The target is UPF0102 protein ENN72_02145 from a Bacillota bacterium.

Target sequence: MSSNREIGAHAENKAAEYLKQKGYHILEQNFRTPLGEIDIIAKNKRDIVFCEVKYRKGVKAPSLEMINKDKQKKIIKAAYAYIKKNEHKWKKPYDFRFDALGLSDREVIHIEGAFYEC

Starting minibinder sequence: MEFTEEEKESRKEVYIEALEQMASNAEKLAEKAVKSKDEEYRKNAAKYIRKSIGPMIEILEKIQ

Predicted complex (target, then binder):
Amino acid sequence: MSSNREIGAHAENKAAEYLKQKGYHILEQNFRTPLGEIDIIAKNKRDIVFCEVKYRKGVKAPSLEMINKDKQKKIIKAAYAYIKKNEHKWKKPYDFRFDALGLSDREVIHIEGAFYEC
Amino acid sequence: MEFTEEEKESRKEVYIEALEQMASNAEKLAEKAVKSKDEEYRKNAAKYIRKSIGPMIEILEKIQ
């Protein structure tokens, strides 16, 4: 049986594979800063997408409580750090989007634009 | 096997929660933008609201 750490890593890898299958290019996983962290950073043609991944064991989909304001602020701060660190590598300007991915044993629910920078 | 009724209800609840949060976020952003004298803030608010419509429509389509 997998440990809780291995289960969490498994869920994030499944989320990354889901995004690849939808045509995203994965830029980074587990991007950490002192101010916050981002589970998956990906891009498509127009957007750099900062994804929060939640896993719920069983068949029920995870709640979206991950969208609360305190969590959003930490993700936004980490996103700014990522952008500042990496924007020189981008050939064109990107828009930015914040997504939530809820995983159960049966499915991935992907909420595009689950929250915004304000 | 197909999704059970419990699984279908759970998915529906998550989609409804997402729609409510996204609508609330758009409403709050619009209220701030109307009161703001910062033209750049209003332009960014409009951009975000425009980009949120497609995802909200997709969620509505996925509920059924």
């Amino acid at each position: 049986m997998s440990s809780n750490r291995e289960i969490g890593a498994h869920a994030e890898n499944k989320a990354a594979e889901y995004l690849k299958q939808k045509g995203y290019h994965i830029l980074e996983q587990n991007f950490r800063t002192p101010l916050g962290e981002i589970d998956i950073i990906a891009k498509n043609k127009r957007d750099i997408v900062f994804c929060e991944v939640k896993y719920r064991k069983g068949v029920k989909a995870p709640s979206l409580e991950m969208i609360n304001k305190d969590k959003q602020k930490k993700i936004i701060k980490a996103a700014y750090a990522y952008i500042k660190k990496n924007e020189h590598k981008w050939k064109k300007p990107y828009d930015f989007r914040f997504d939530a991915l809820g995983l159960s044993d049966r499915e991935v629910i992907h909420i595009e634009g689950a929250f915004y920078e304000c | 096997m197909e999704f059970t009724e419990e699984e279908k209800e759970s998915r529906k609840e998550v989609y409804i929660e997402a729609l409510e949060q996204m609508a609330s976020n758009a409403e709050k952003l619009a209220e701030k933008a109307v009161k703001s004298k910062d033209e750049e803030y209003r332009k960014n608010a409009a951009k975000y609201i425009r980009k949120s419509i497609g995802p909200m429509i997709e969620i509505l389509e996925k509920i059924q």

Every structure and binding outcome described here is computed, not measured.

Step 1 introduces Val14Leu+Ile59Pro into the starting binder, the initial template. The modelled interface deteriorates sharply, and the binder cannot be placed reliably. In the template, Val14 in helix 1 nestles among target Ala61, Leu64 and Ile109, while Ile59 in helix 2 meets target Ile111. Leucine may crowd the first site, and proline may distort helix 2.

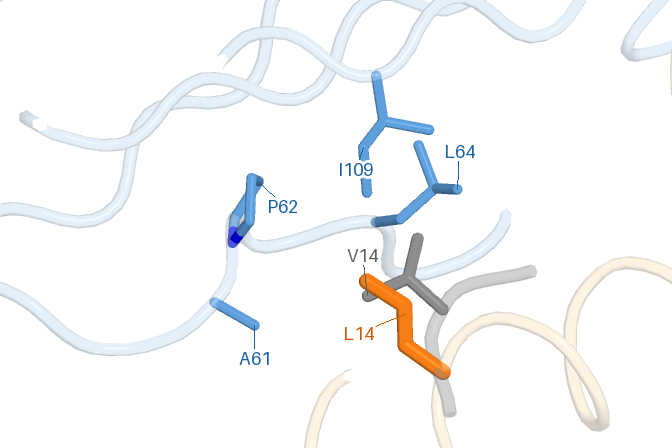
Val14Leu near target Ala61, Leu64 and Ile109, with the old side chain gray, the new one orange and target residues blue. In every panel, a dashed line is a polar contact in that particular model; the description keeps to bonds found in a majority of the models.

Step 2, Ala18Val+Asn25Leu, is predicted to weaken binding and leaves the binding mode uncertain. Both positions lie in helix 1, where Ala18 rests against target Ile111 and Asn25 lies against target Tyr116, hydrogen-bonding to it through the binder backbone. Branched valine may fit less well than alanine, or position 25 may need a polar side chain.

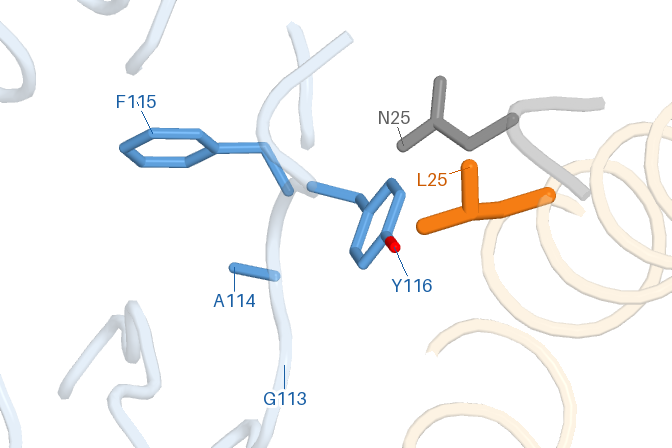
Asn25Leu near target Ala114, Phe115 and Tyr116.

With Met22Gly+Tyr48Phe in step 3, the design is less likely to bind, by the model, and has no dependable placement. Met22 only grazes target residues Ile111 to Ala114, but flexible glycine could destabilize helix 1. In helix 2, phenylalanine removes the hydroxyl from a ring that contacts target Tyr116.

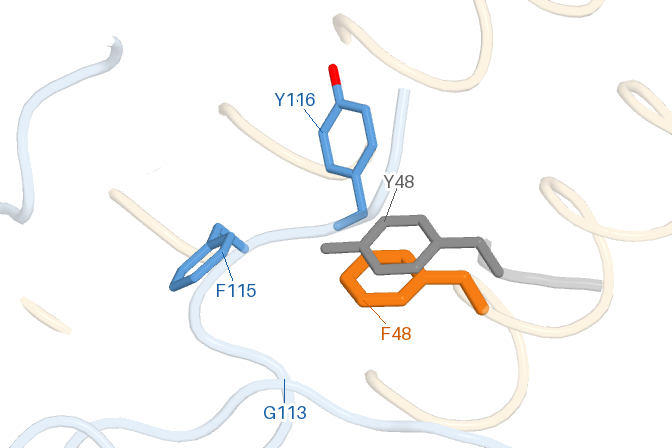
Tyr48Phe near target Phe115 and Tyr116.

Step 4 tests Val14Trp+Gln21Tyr, and the modelled interaction gets weaker, with no well-defined arrangement. Gln21, in helix 1, merely brushes target Gln72 and Ala114, whereas Val14 occupies a hydrophobic patch. As in step 1, a larger residue at position 14 may not fit, although neither step isolates it.

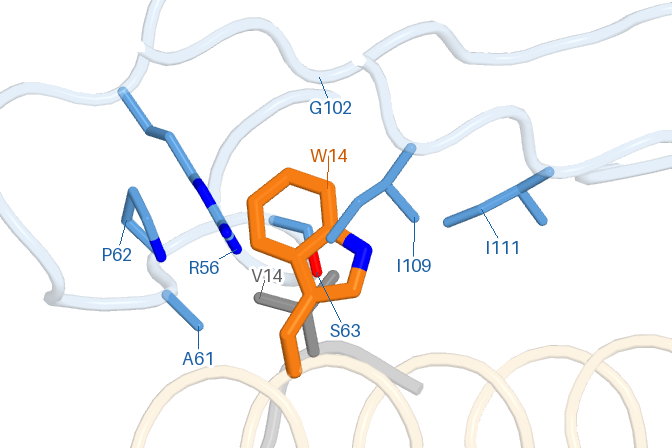
Val14Trp near target Ala61, Pro62, Ile109 and Ile111.

In step 5, Gln21Phe+Tyr48Ile, the modelled interface deteriorates. Phe21 makes fuller contact with target Ala114, binder Asn25 gains a hydrogen bond to that residue's backbone, and Ile48 still meets target Tyr116. However, binder Glu17 loses its hydrogen bond to the backbone of target Leu64, a loss that may outweigh the gains.

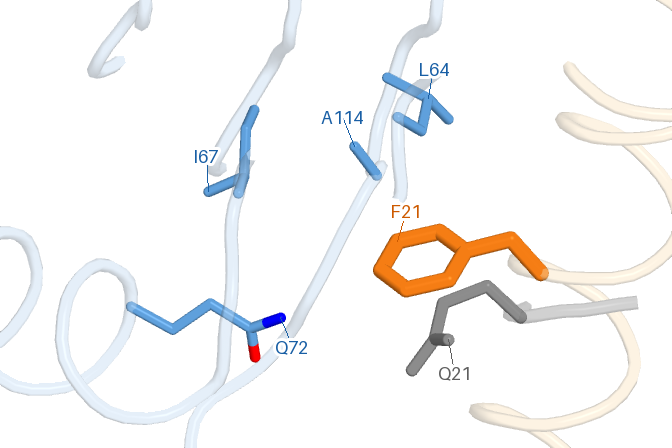
Gln21Phe near target Leu64, Ile67, Gln72 and Ala114.

Step 6, Phe3Leu+Leu29Ile, leaves predicted binding essentially unchanged. Leu3, in the binder's N-terminal loop, lies against target Arg106 as phenylalanine did, and Ile29 in helix 1 preserves the contact with target Tyr116. These hydrophobic exchanges appear interchangeable here, and the template is kept.

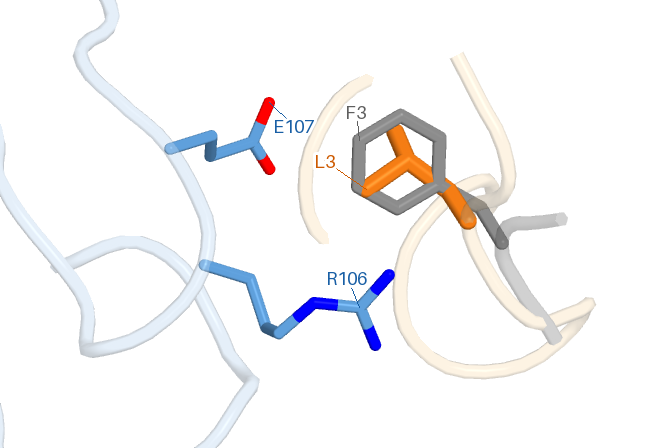
Phe3Leu near target Arg106 and Glu107.

Tyr15Arg+Glu58Ile, in step 7, makes the design less likely to bind, by the model, and its position on the target becomes doubtful. Isoleucine removes a helix 2 negative charge near target Glu112, which might be expected to help. In helix 1, though, Tyr15 covers target Ile109 and Ile111, a nonpolar surface that probably suits charged arginine poorly.

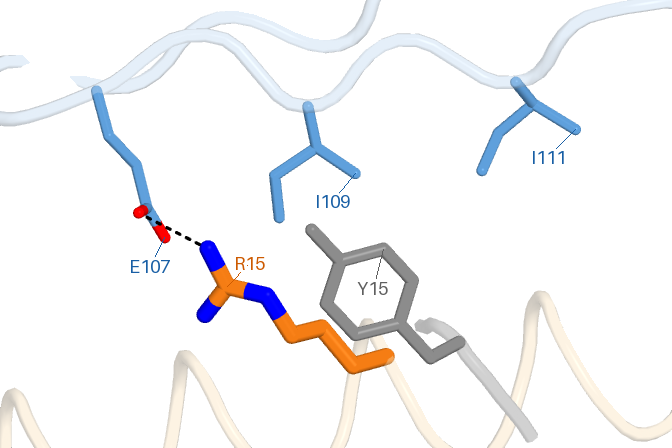
Tyr15Arg near target Glu107, Ile109 and Ile111.

Step 8 combines Tyr48Ile+Glu58Lys, and the modelled interaction stays about the same. Ile48 maintains contact with target Tyr116, while Lys58 turns the like-charge pairing with target Glu112 into a salt bridge. Either that bridge contributes little or the loss of tyrosine offsets it. Neither replacement is carried forward.

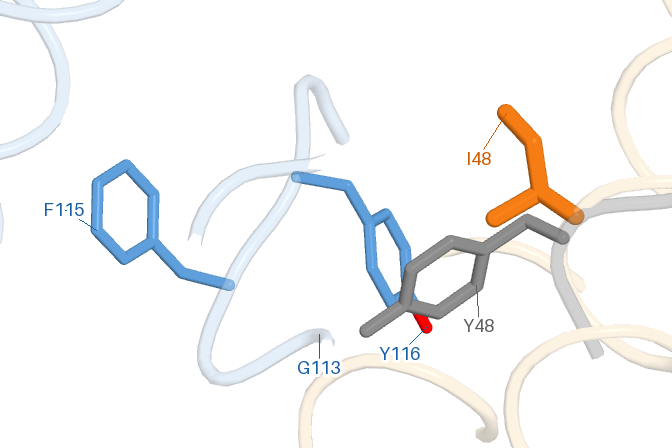
Tyr48Ile near target Phe115 and Tyr116.

Step 9, Glu7Met+Glu17Arg, is predicted to weaken binding greatly, and no reliable complex emerges. Both glutamates belong to helix 1. Glu7 touches target Val59 and forms a salt bridge with target Arg106, while Glu17 hydrogen-bonds to target Ser63 and the Leu64 backbone. Methionine cannot form the bridge, and arginine is a poor substitute for a hydrogen-bond acceptor, so both may contribute.

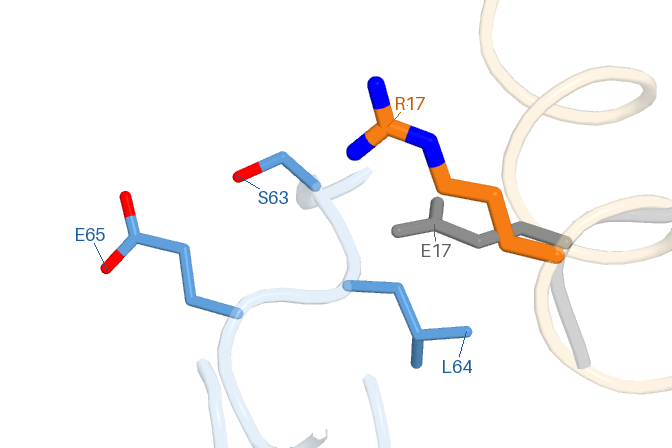
Glu17Arg near target Ser63, Leu64 and Glu65.

With Glu7Asp+Ser10Asn in step 10, the modelled interaction gets weaker and its geometry is uncertain. Aspartate keeps the charge but may fall short of target Arg106. Ser10, a turn further along helix 1, sits against target Lys60 and hydrogen-bonds to the target's Ala61 backbone, a close approach that asparagine may not reproduce.

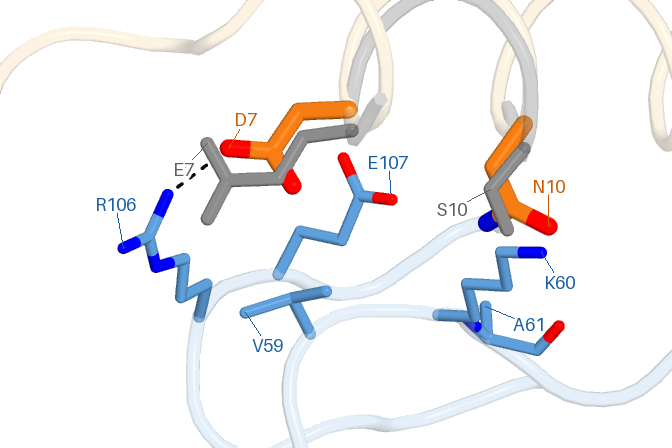
Glu7Asp+Ser10Asn near target Lys60, Ala61 and Arg106.

Step 11 pairs Glu7Asp+Tyr48Phe, and the modelled interface deteriorates. Asp7 touches target Ala61 instead of Val59 and Arg106, forfeiting the salt bridge. Binder Glu6 and Ser10 lose their packing against target Lys60, and Ser10 also loses its hydrogen bond. Phe48 only skims target Tyr116. Glutamate's reach may help position this end of helix 1, though the two replacements cannot be separated.

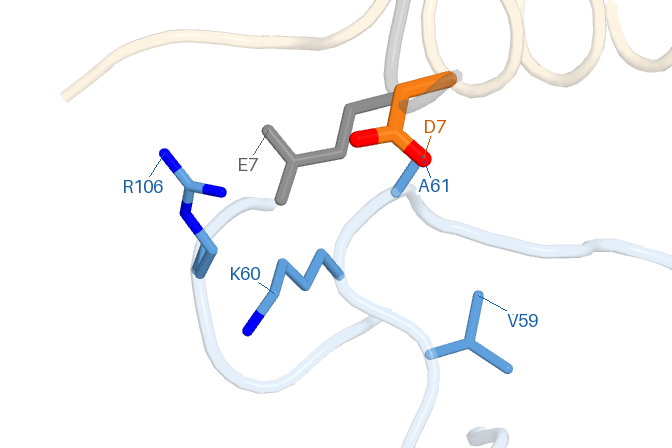
Glu7Asp near target Val59, Lys60, Ala61 and Arg106.

Step 12, Gln21Met+Lys51Arg, is predicted to strengthen binding. Met21 settles against target Leu64 and Ala114. In helix 2, Arg51 retains the salt bridges to target Asp47 and Asp95 and adds contact with target Arg46, despite the positive charges of that residue and nearby target Arg97. Binder Met22 closes on target Ala114, while binder Asn25 hydrogen-bonds to that residue's backbone and touches target Phe115. Flexible methionine may fill space that glutamine left underused, but the credit belongs to the pair. This design becomes the template.

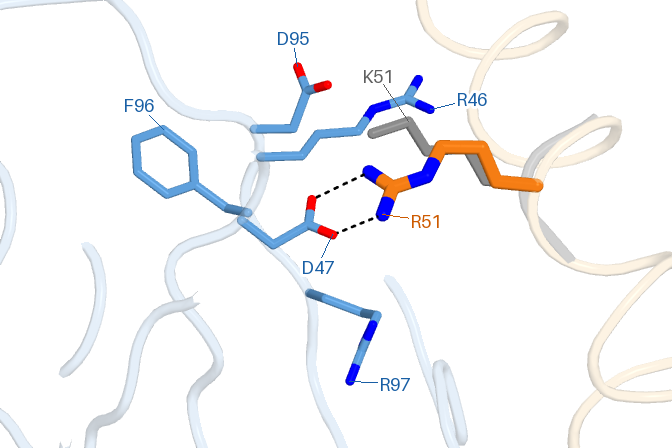
Lys51Arg near target Arg46, Asp47, Asp95 and Arg97.

Glu2Asn+Pro55Asp, in step 13, leaves the modelled interaction about level with the new template. Position 2 hydrogen-bonds to target Arg106 through its backbone, which asparagine preserves. Asp55 in helix 2 touches target Glu112 as proline did, but brings like charges together. Binder Asn25 loses its bond to target Ala114, and Arg51 its packing against target Arg46. The pair is not retained.

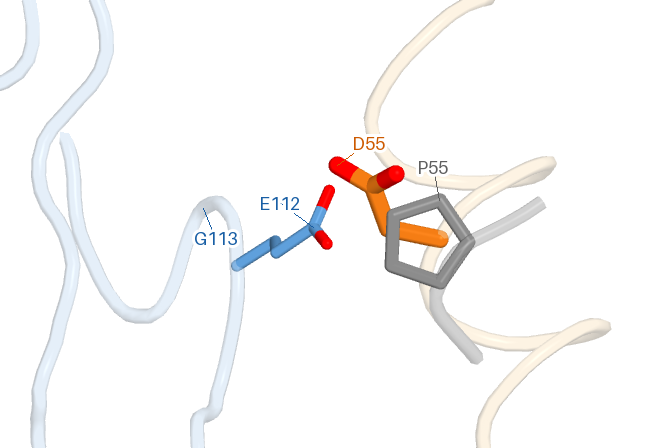
Pro55Asp near target Glu112 and Gly113.

In step 14, Phe3Asp+Glu17Gln, predicted binding shows no appreciable change. Position 3 trades its current contact with target Glu107 for a salt bridge to target Arg106. Gln17 keeps the hydrogen bonds to target Ser63 and the Leu64 backbone, suggesting that these matter more than the charge. Binder Glu2 loses its backbone bond to target Arg106, while binder Ala26 gains one to target Tyr116. The template stands.

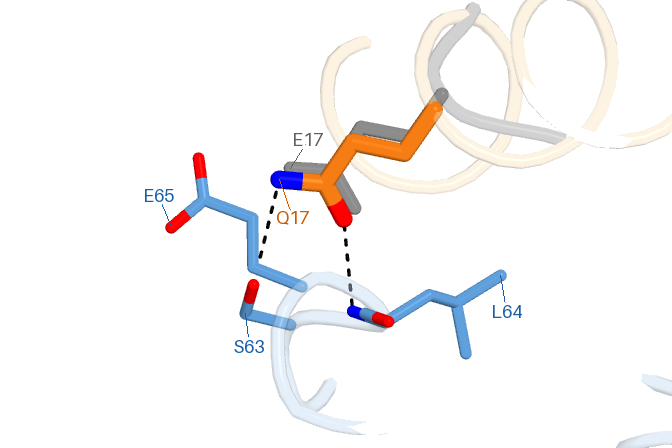
Glu17Gln near target Ser63, Leu64 and Glu65.

Step 15 introduces Ser10Asp+Arg11Asn, and the design is far less likely to bind, by the model, with no trustworthy placement. In helix 1, Arg11 lies along target Ile109 and forms a salt bridge with target Glu107, roles for which asparagine lacks length and charge. Aspartate may also disrupt the close fit of Ser10 against the target's Ala61 backbone.

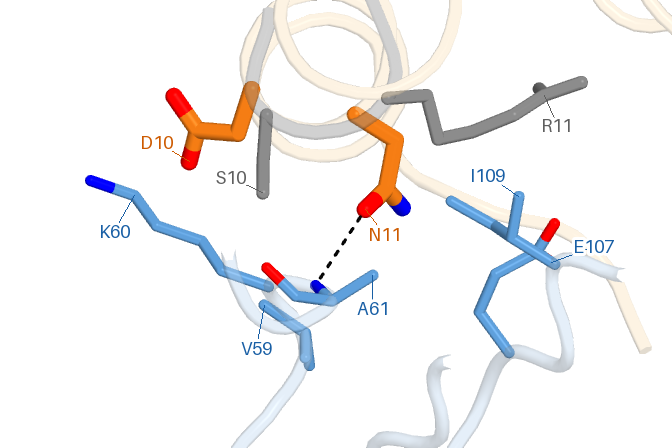
Ser10Asp+Arg11Asn near target Lys60, Ala61, Glu107 and Ile109.

With Leu29Ile+Pro55Asp in step 16, the modelled interface improves greatly. Leu29 only brushes target Glu117 in this template, whereas Ile29 rests against target Tyr116. Asp55 remains near the like charge of target Glu112 but now hydrogen-bonds to that same tyrosine. Binder Arg51 also meets the tyrosine, binder Asn25 shifts its hydrogen bond from the target's Ala114 backbone to that of Tyr116, and binder Met21 reaches target Ile67. Each replacement appeared earlier in a neutral pair, so they may cooperate in enclosing Tyr116, although steps 6 and 13 had different backgrounds or partners. Both are kept.

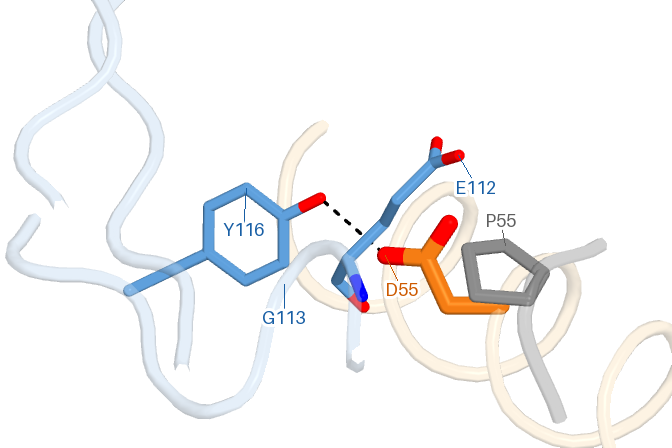
Pro55Asp near target Glu112, Gly113 and Tyr116.

The best design overall carries Gln21Met+Leu29Ile+Lys51Arg+Pro55Asp. Its interface is modelled with confidence, and it is predicted to bind much more strongly than the starting binder.

Final sequence: MEFTEEEKESRKEVYIEALEMMASNAEKIAEKAVKSKDEEYRKNAAKYIRRSIGDMIEILEKIQ

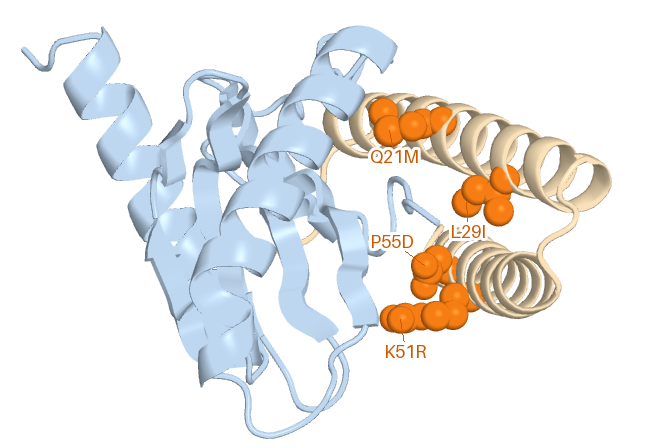
The final complex, with the target pale blue, the binder pale orange and side chains that differ from the start as orange spheres.

The predictions favor a binder that surrounds target Tyr116, using hydrophobic Ile29 and Tyr48, polar Asn25 and Asp55, and Arg51, which also pairs with target Asp47 and Asp95. Along helix 1, they favor compact Val14 and Ala18 with aromatic Tyr15 against target Leu64, Ile109 and Ile111, and flexible, nonpolar Met21 beside target Ile67 and Ala114. The polar anchors are long, charged Glu7 and Arg11 opposite target Arg106 and Glu107, small Ser10 at the target's Ala61 backbone, and glutamate or glutamine at position 17 for target Ser63 and Leu64. Binder positions 2, 3 and 58 appear more tolerant.

Because replacements came in pairs, the cautions are inferences. The predictions argue against extra bulk at binder positions 10, 14 and 18, aromatic rings at 21, arginine at 15 or 17, leucine at 25, phenylalanine at 48, shortened or neutral side chains at 7 and 11, and helix-disrupting glycine at 22 or proline at 59.